# Side-chain changes in a minibinder against an HNH endonuclease

The target is an HNH endonuclease from Bacteroidota.

Target sequence: MRKGISAKLKQQIALRANFRCEYCLLPDKVSFYNFHIDHIRSLKHGGSSEVDNLAYCCPDCNHFKGTDIGSYTIDDELVRFFNPRIELWKDNFEIINGLILSKTDIAKVTEQIFKFNDVDRVIFRIELIKLGLY

Starting binder sequence: RYSLLEYMELLMLGERLSDDEFDDFMSKAAAAKRALRSAPDAQSVAAQVALIKIDIAIRRARRLR

Co-folded model of the target and the binder:
Amino acid sequence: MRKGISAKLKQQIALRANFRCEYCLLPDKVSFYNFHIDHIRSLKHGGSSEVDNLAYCCPDCNHFKGTDIGSYTIDDELVRFFNPRIELWKDNFEIINGLILSKTDIAKVTEQIFKFNDVDRVIFRIELIKLGLY
Amino acid sequence: RYSLLEYMELLMLGERLSDDEFDDFMSKAAAAKRALRSAPDAQSVAAQVALIKIDIAIRRARRLR
Repeated sequence: MRKGISAKLKQQIALRANFRCEYCLLPDKVSFYNFHIDHIRSLKHGGSSEVDNLAYCCPDCNHFKGTDIGSYTIDDELVRFFNPRIELWKDNFEIINGLILSKTDIAKVTEQIFKFNDVDRVIFRIELIKLGLY
Repeated sequence: RYSLLEYMELLMLGERLSDDEFDDFMSKAAAAKRALRSAPDAQSVAAQVALIKIDIAIRRARRLR
């Protein structure tokens, strides 16, 4: 049975995330659109609606992730996406001049599928860095 | 016809605008930029972020044509 996510729980998830996307670190205050509560393991793949399977997620990351839970490396190895509940962002990614660089296979498949470095997203992060917002 | 914010949402999702929609979007985007630049709070962070978002949407619209 599918369960909804309450407004109180959404507020708790946003606060836990310090009001930033837990995948690309975009602050919600610079978005025209509401952030999403993402099922890290999607409901389609049997994920729960418990707080340890939920992430605060910007519209772009939510759109590109969809219900996917992983992808293949260049060496054809299946690797799951970065999980903000059990992994440290800084161990997997680094921000250089608006680019999000990947340090691990988990990070690389995440960055590629989520399209962290699509040109518009990089341009936006560069401008936000200039403003002290990213 | 859509509002500026509705066009920007469609573009964020990768939707291509028809020629008439593109012209309407470009007109609305230009008007919004003029309004933001002439407002008393034009130097605010919110106004600057809005201008950046509109410019990015314009770039997306041209790229998706």

Every structure and binding outcome described here is computed rather than measured.

## Round 1: R60L

The starting design serves as the first reference. In the binder's third helix, R60 lies against target D120 and forms a salt bridge with it. The change R60L replaces this charged side chain with a shorter, nonpolar one.

Computed binding goes down sharply, and the reference stays. The prediction cannot place the variant on the target with confidence, so no new contacts can be described. Leucine cannot pair with a carboxylate, and losing that pairing is the likely cost.

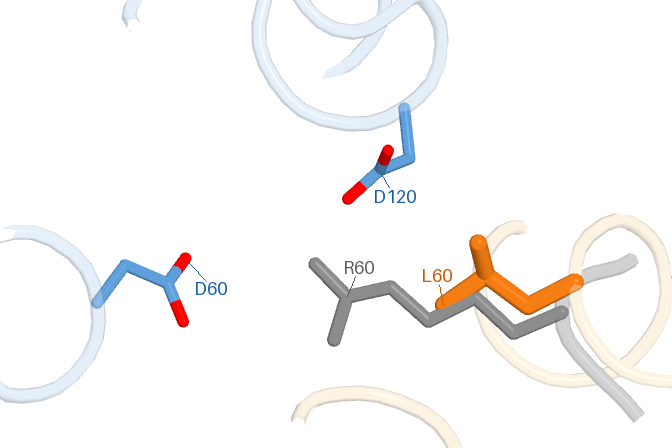
The R60L change is shown near target D60 and D120, with the old side chain in gray, the new one in orange and target residues in blue. Here and below, any dashes link polar atoms that lie close in one sampled model; the text follows the consensus of the predictions, so the two can differ.

## Round 2: A50F

Binder A50, also in the third helix, touches F32 in a target loop. A50F puts an aromatic ring in place of its methyl group.

Predicted binding is about the same, and the change is not kept. F50 still meets target F32, but binder L5 and M8 lose their contacts with that residue. The larger side chain seems to take over packing that the first helix already supplied, for no net gain.

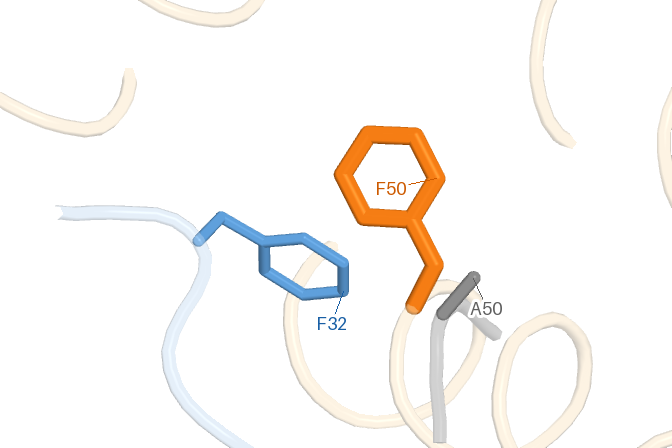
The A50F change is shown beside target F32.

## Round 3: K53Q

In the third helix, binder K53 rests against the target's F32 and F124. K53Q makes the side chain neutral while keeping it polar.

This variant comes out ahead in the prediction and becomes the reference. Q53 keeps both aromatic contacts and adds a hydrogen bond to the backbone of target V30. Elsewhere, binder L13 gains a backbone hydrogen bond with target H63. A plausible reason for the gain is that a neutral side chain is easier to bury in these largely nonpolar surroundings. How much the new hydrogen bonds add is uncertain.

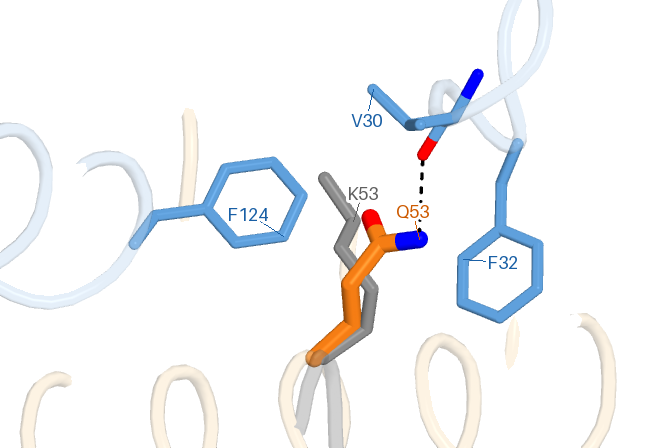
The K53Q change is shown with target V30, F32 and F124.

## Round 4: E9Y, M12R and R60N

This round combines E9Y and M12R in the first helix with R60N in the third. In the reference, binder E9 lies against target Y33 and has a backbone hydrogen bond with it, while M12 touches target Y33, P59 and D60. Binder R60 contacts target D120 and forms salt bridges with both D60 and D120.

The combination is predicted to bind worse and is dropped. Y9 retains the contacts of E9. R12 stays on Y33 and forms a salt bridge with D60 but leaves P59, and N60 offers only a hydrogen bond to D120. The binder also loses the salt bridge from R63 to target D120 and the hydrogen bond from L13 to target H63. Weaker charge pairing at D120 may explain the decline, although no single change can be assigned the blame.

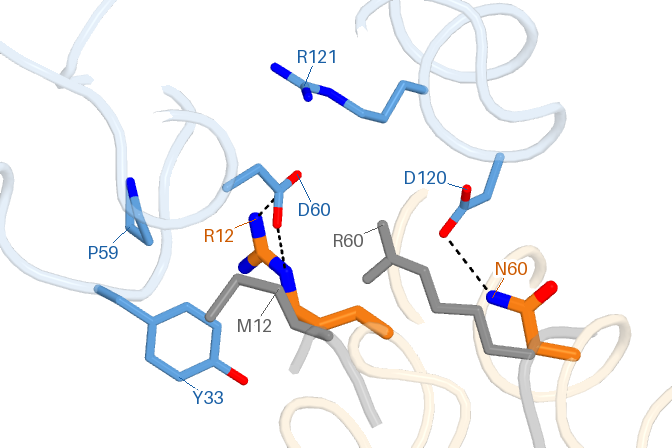
The M12R and R60N changes are shown with target Y33, P59, D60, D120 and R121.

## Round 5: A32S

Binder A32 sits in the second helix and has no lasting contact with the target. A32S adds a hydroxyl group there.

The prediction is essentially unchanged, so the reference stands. S32 also stays clear of the target, which probably explains the tolerance. Binder M12 loses its contact with target D60 at no evident cost.

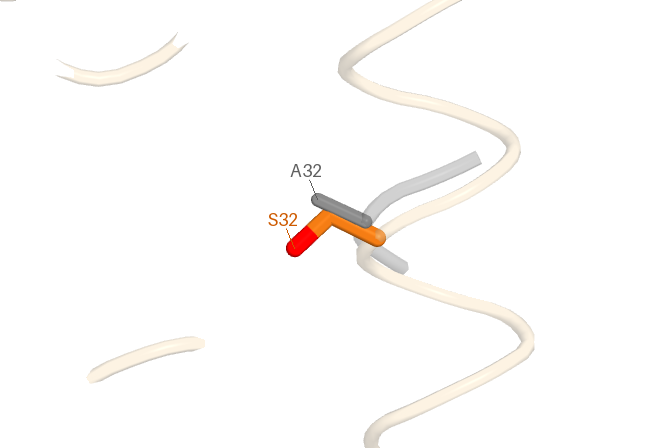
The A32S change is shown, with no target residue near enough to draw.

## Round 6: R59I

Binder R59, in the third helix, leans on target I123. R59I substitutes a shorter, branched hydrocarbon side chain.

The variant falls far behind in the prediction and is set aside. I59 only grazes target V119, D120 and I123. Contacts also disappear between binder M12 and target D60, binder L13 and target H63, and binder A50 and target F32. Isoleucine may look like a natural partner for I123, but it probably lacks the reach of arginine. Removing a positive charge near D120 may also matter.

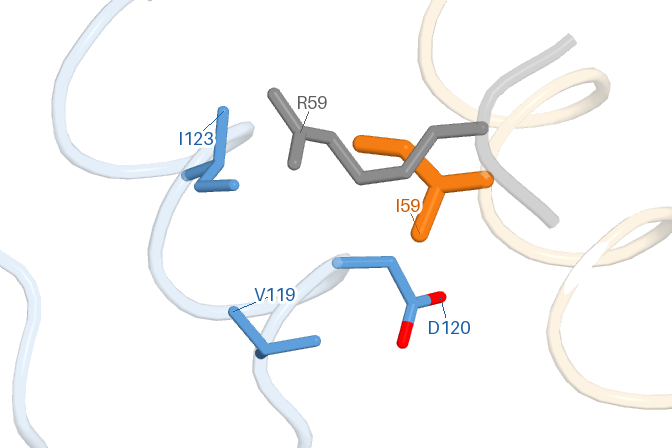
The R59I change is shown with target V119, D120 and I123.

## Round 7: M12F, R59Y and R63K

M12F and R59Y introduce aromatic rings, and R63K exchanges one basic residue for another. In the reference, binder M12 touches target Y33, P59 and D60, and binder R59 touches target I123. Binder R63, in the third helix, forms a salt bridge with target D120.

Computed binding drops steeply, and none of these changes is kept. No reliable arrangement of the complex emerges. Rigid rings may fit poorly where flexible chains lay, and lysine may pair differently with D120, but the round cannot separate these possibilities.

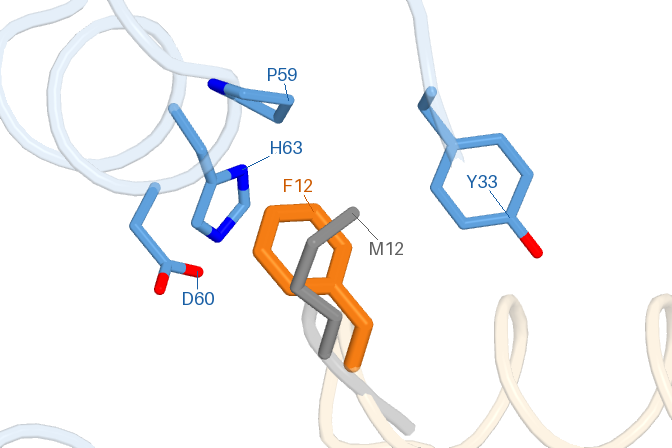
The M12F change is shown with target Y33, P59, D60 and H63.

## Round 8: L5F

In the first helix, binder L5 sits against target F32 and makes a backbone hydrogen bond with Y33. L5F gives it a larger, aromatic side chain.

The design is predicted to bind much worse, leaving the reference in place. F5 keeps both interactions, and the only contact lost is between binder M12 and target D60. That same loss had little effect in round 5, so the contacts do not explain the drop. The ring may fit this target loop less well than leucine does.

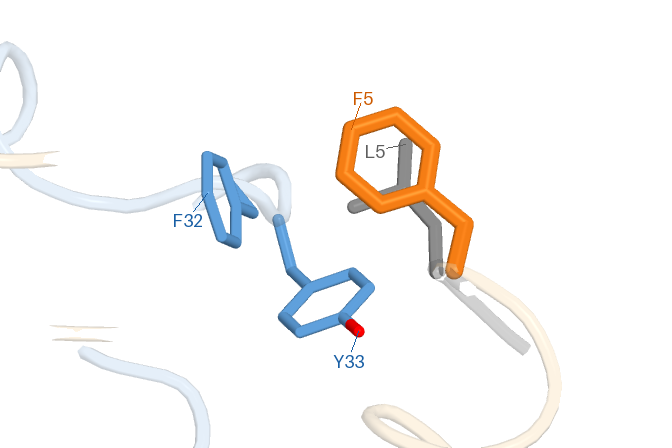
The L5F change is shown with target F32 and Y33.

## Round 9: D19P

Binder D19, in the second helix, makes no consistent contact with the target. D19P removes a negative charge and restricts the backbone.

Computed binding holds roughly level, and the change is not adopted. P19 likewise stays out of the interface. Proline often disrupts helices, but this position appears to accommodate it.

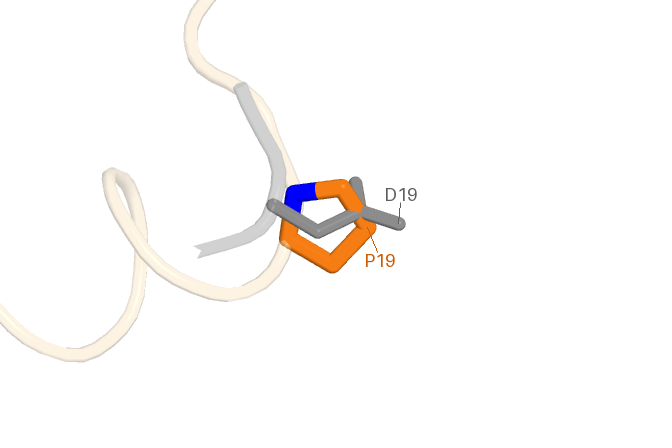
The D19P change is shown, with no target residue within drawing range.

## Round 10: V45T, I56T and R63N

V45T, I56T and R63N all fall in the binder's third helix. V45 touches target L133, I56 lies against target D120, I123 and F124, and R63 forms a salt bridge with D120.

The variant comes out far behind in the prediction and is discarded. Its position on the target is too uncertain to yield contacts. The threonines bring hydroxyl groups into mostly hydrophobic packing sites, and asparagine removes a charge that paired with D120. Any of these could contribute, and their separate effects are unknown.

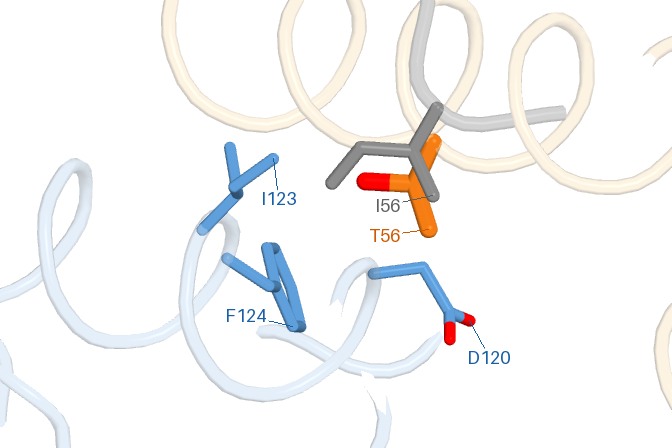
The I56T change is shown with target D120, I123 and F124.

## Round 11: A39G, A46P and R60K

A39G lies in a binder loop, while A46P and R60K lie in the third helix. Neither alanine has a persistent target contact. Binder R60 rests on target D120 and forms salt bridges with D60 and D120.

Computed binding goes up by a large margin, and the design with all three changes becomes the reference. G39 and P46 remain out of contact. K60 keeps the packing and salt bridge with D120 but does not pair with D60, and the hydrogen bond from binder L13 to target H63 disappears.

No new contact accounts for the gain. Glycine and proline could adjust how the third helix is presented, or lysine could suit D120 better, but none of the changes is tested alone.

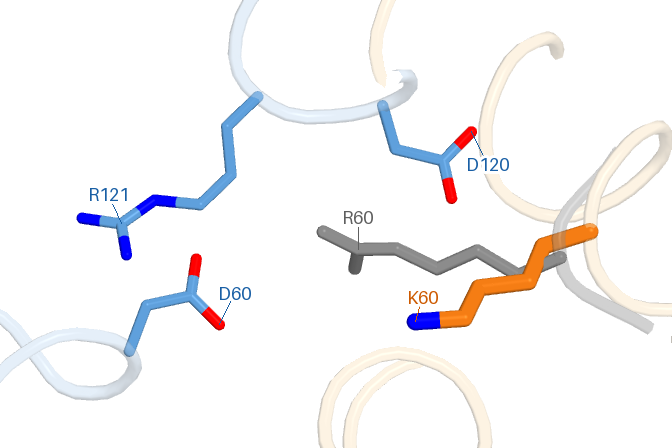
The R60K change is shown with target D60, D120 and R121.

## Round 12: L5I

Binder L5 still contacts target F32 and has its backbone hydrogen bond with Y33. L5I keeps the size of the side chain but moves its branch point next to the backbone.

The variant is predicted to bind worse and is not carried forward. I5 touches both F32 and Y33, but the hydrogen bond is gone. The altered branching may shift the first helix against the target loop. Together with round 8, this suggests that shape matters here as well as hydrophobicity.

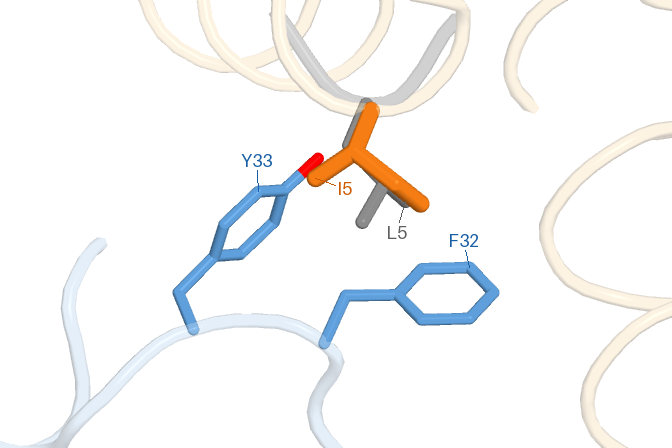
The L5I change is shown with target F32 and Y33.

## Round 13: E9D

Binder E9 lies along target Y33 and shares a backbone hydrogen bond with it. E9D shortens the side chain by one methylene group and preserves its charge.

Computed binding goes down substantially, so E9 remains. D9 keeps both interactions, while binder M12 loses contact with Y33. These contacts alone hardly explain so large an effect. Aspartate offers the ring less nonpolar surface and favors helices less than glutamate does, and either could be responsible.

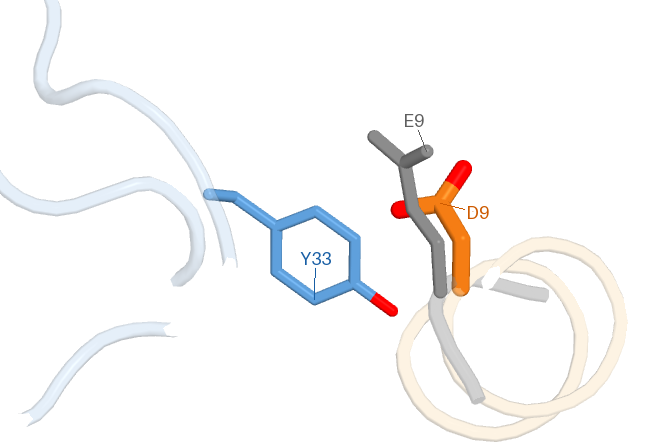
The E9D change is shown beside target Y33.

## Round 14: L5F

L5F is now made in the reference that carries the round 11 changes. As before, binder L5 meets target F32 and has a backbone hydrogen bond with Y33.

The variant comes out behind in the prediction, though less severely than in round 8, and is dropped. F5 preserves both interactions, and nothing is lost elsewhere, so the contacts again give no explanation. A decline in both backgrounds supports the inference that leucine fits this site better.

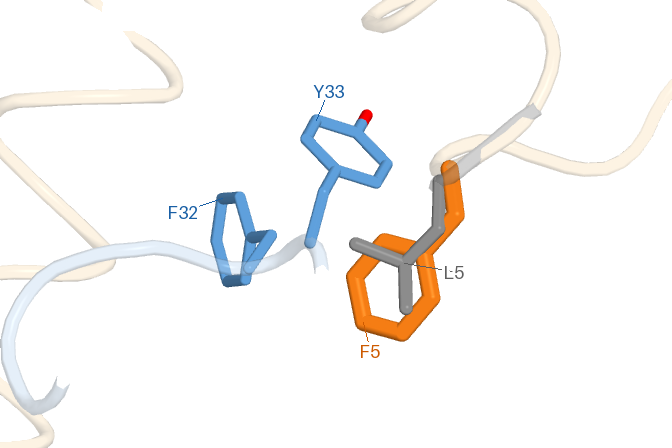
The L5F change is shown next to target F32 and Y33.

## Round 15: E9F

E9F replaces the binder's glutamate, which rests on target Y33 and has a backbone hydrogen bond with it, with an uncharged aromatic residue.

The design is predicted to bind better and becomes the reference. F9 maintains the packing and the hydrogen bond, and its ring probably gives Y33 a broader nonpolar partner. Binder M12 loses contact with Y33, as it did with E9D, so that loss does not decide the outcome. The similar E9Y change in round 4 came with two others and was never judged on its own.

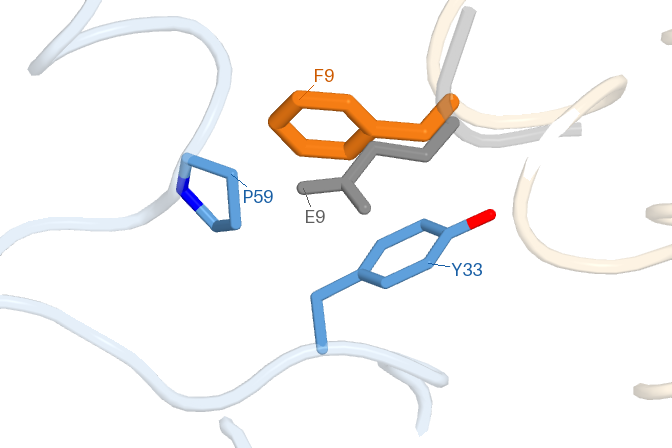
The E9F change is shown with target Y33 and P59.

## Round 16: Q53I

Binder Q53 contacts target F32 and F124 and forms a hydrogen bond with the backbone of V30. Q53I makes the position fully nonpolar.

The two designs are about even in the prediction, and Q53 is retained. I53 keeps both aromatic contacts without the hydrogen bond. That bond therefore seems dispensable, or is offset by better hydrophobic packing. The result fits the idea that the gain in round 3 owes much to removing the lysine charge.

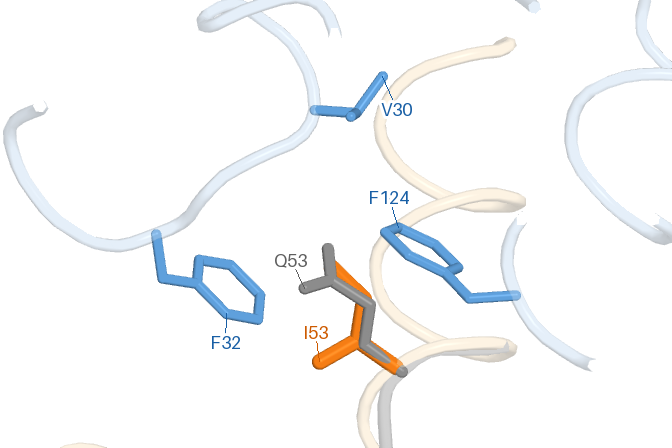
The Q53I change is shown with target V30, F32 and F124.

## Final design

The best design overall is the reference from round 15, which carries E9F, A39G, A46P, K53Q and R60K. It is predicted to bind far better than the starting design, and its interface is modelled with confidence.

Final binder sequence: RYSLLEYMFLLMLGERLSDDEFDDFMSKAAAAKRALRSGPDAQSVPAQVALIQIDIAIRKARRLR

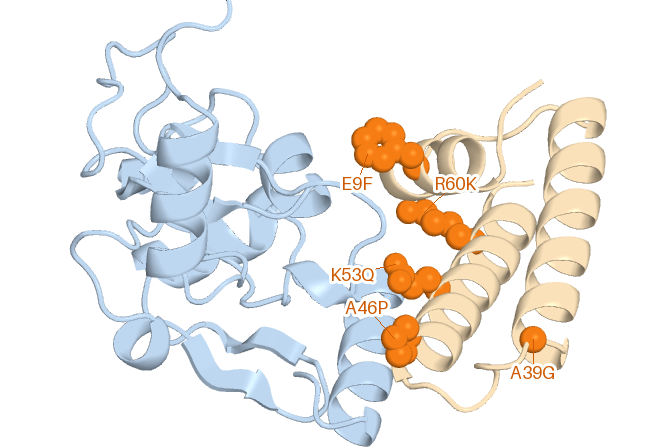
The whole final complex is shown with the target in pale blue, the binder in pale orange and the side chains that differ from the start as orange spheres.

## What the predictions favor for this target

The binder's first and third helices carry the interface. In the first, L5, M8 and F9 cover the target loop at F32 and Y33, while M12 and L13 reach target P59, D60 and H63. The predictions favor leucine over phenylalanine or isoleucine at binder position 5. At position 9 they favor phenylalanine over glutamate and strongly disfavor aspartate.

In the third helix, V45, V49, A50, I52, Q53 and I56 meet a mostly hydrophobic target surface that includes V30, F32, I123, F124 and L133. Position 53 does best uncharged, with glutamine or isoleucine, and extra bulk at position 50 brings no predicted gain. Keeping positions 45 and 56 nonpolar looks prudent, although they were changed only in combination.

Target D120 appears to call for positive partners, supplied here by binder K60 and R63. The evidence is most direct at position 60, where leucine sharply lowers computed binding. Replacing binder R59 with isoleucine is also best avoided, even though R59 is not among the final design's steady contacts. Away from the contact surface, the changes at binder positions 19 and 32 make little difference, while G39 and P46 are favored only as part of a set with K60.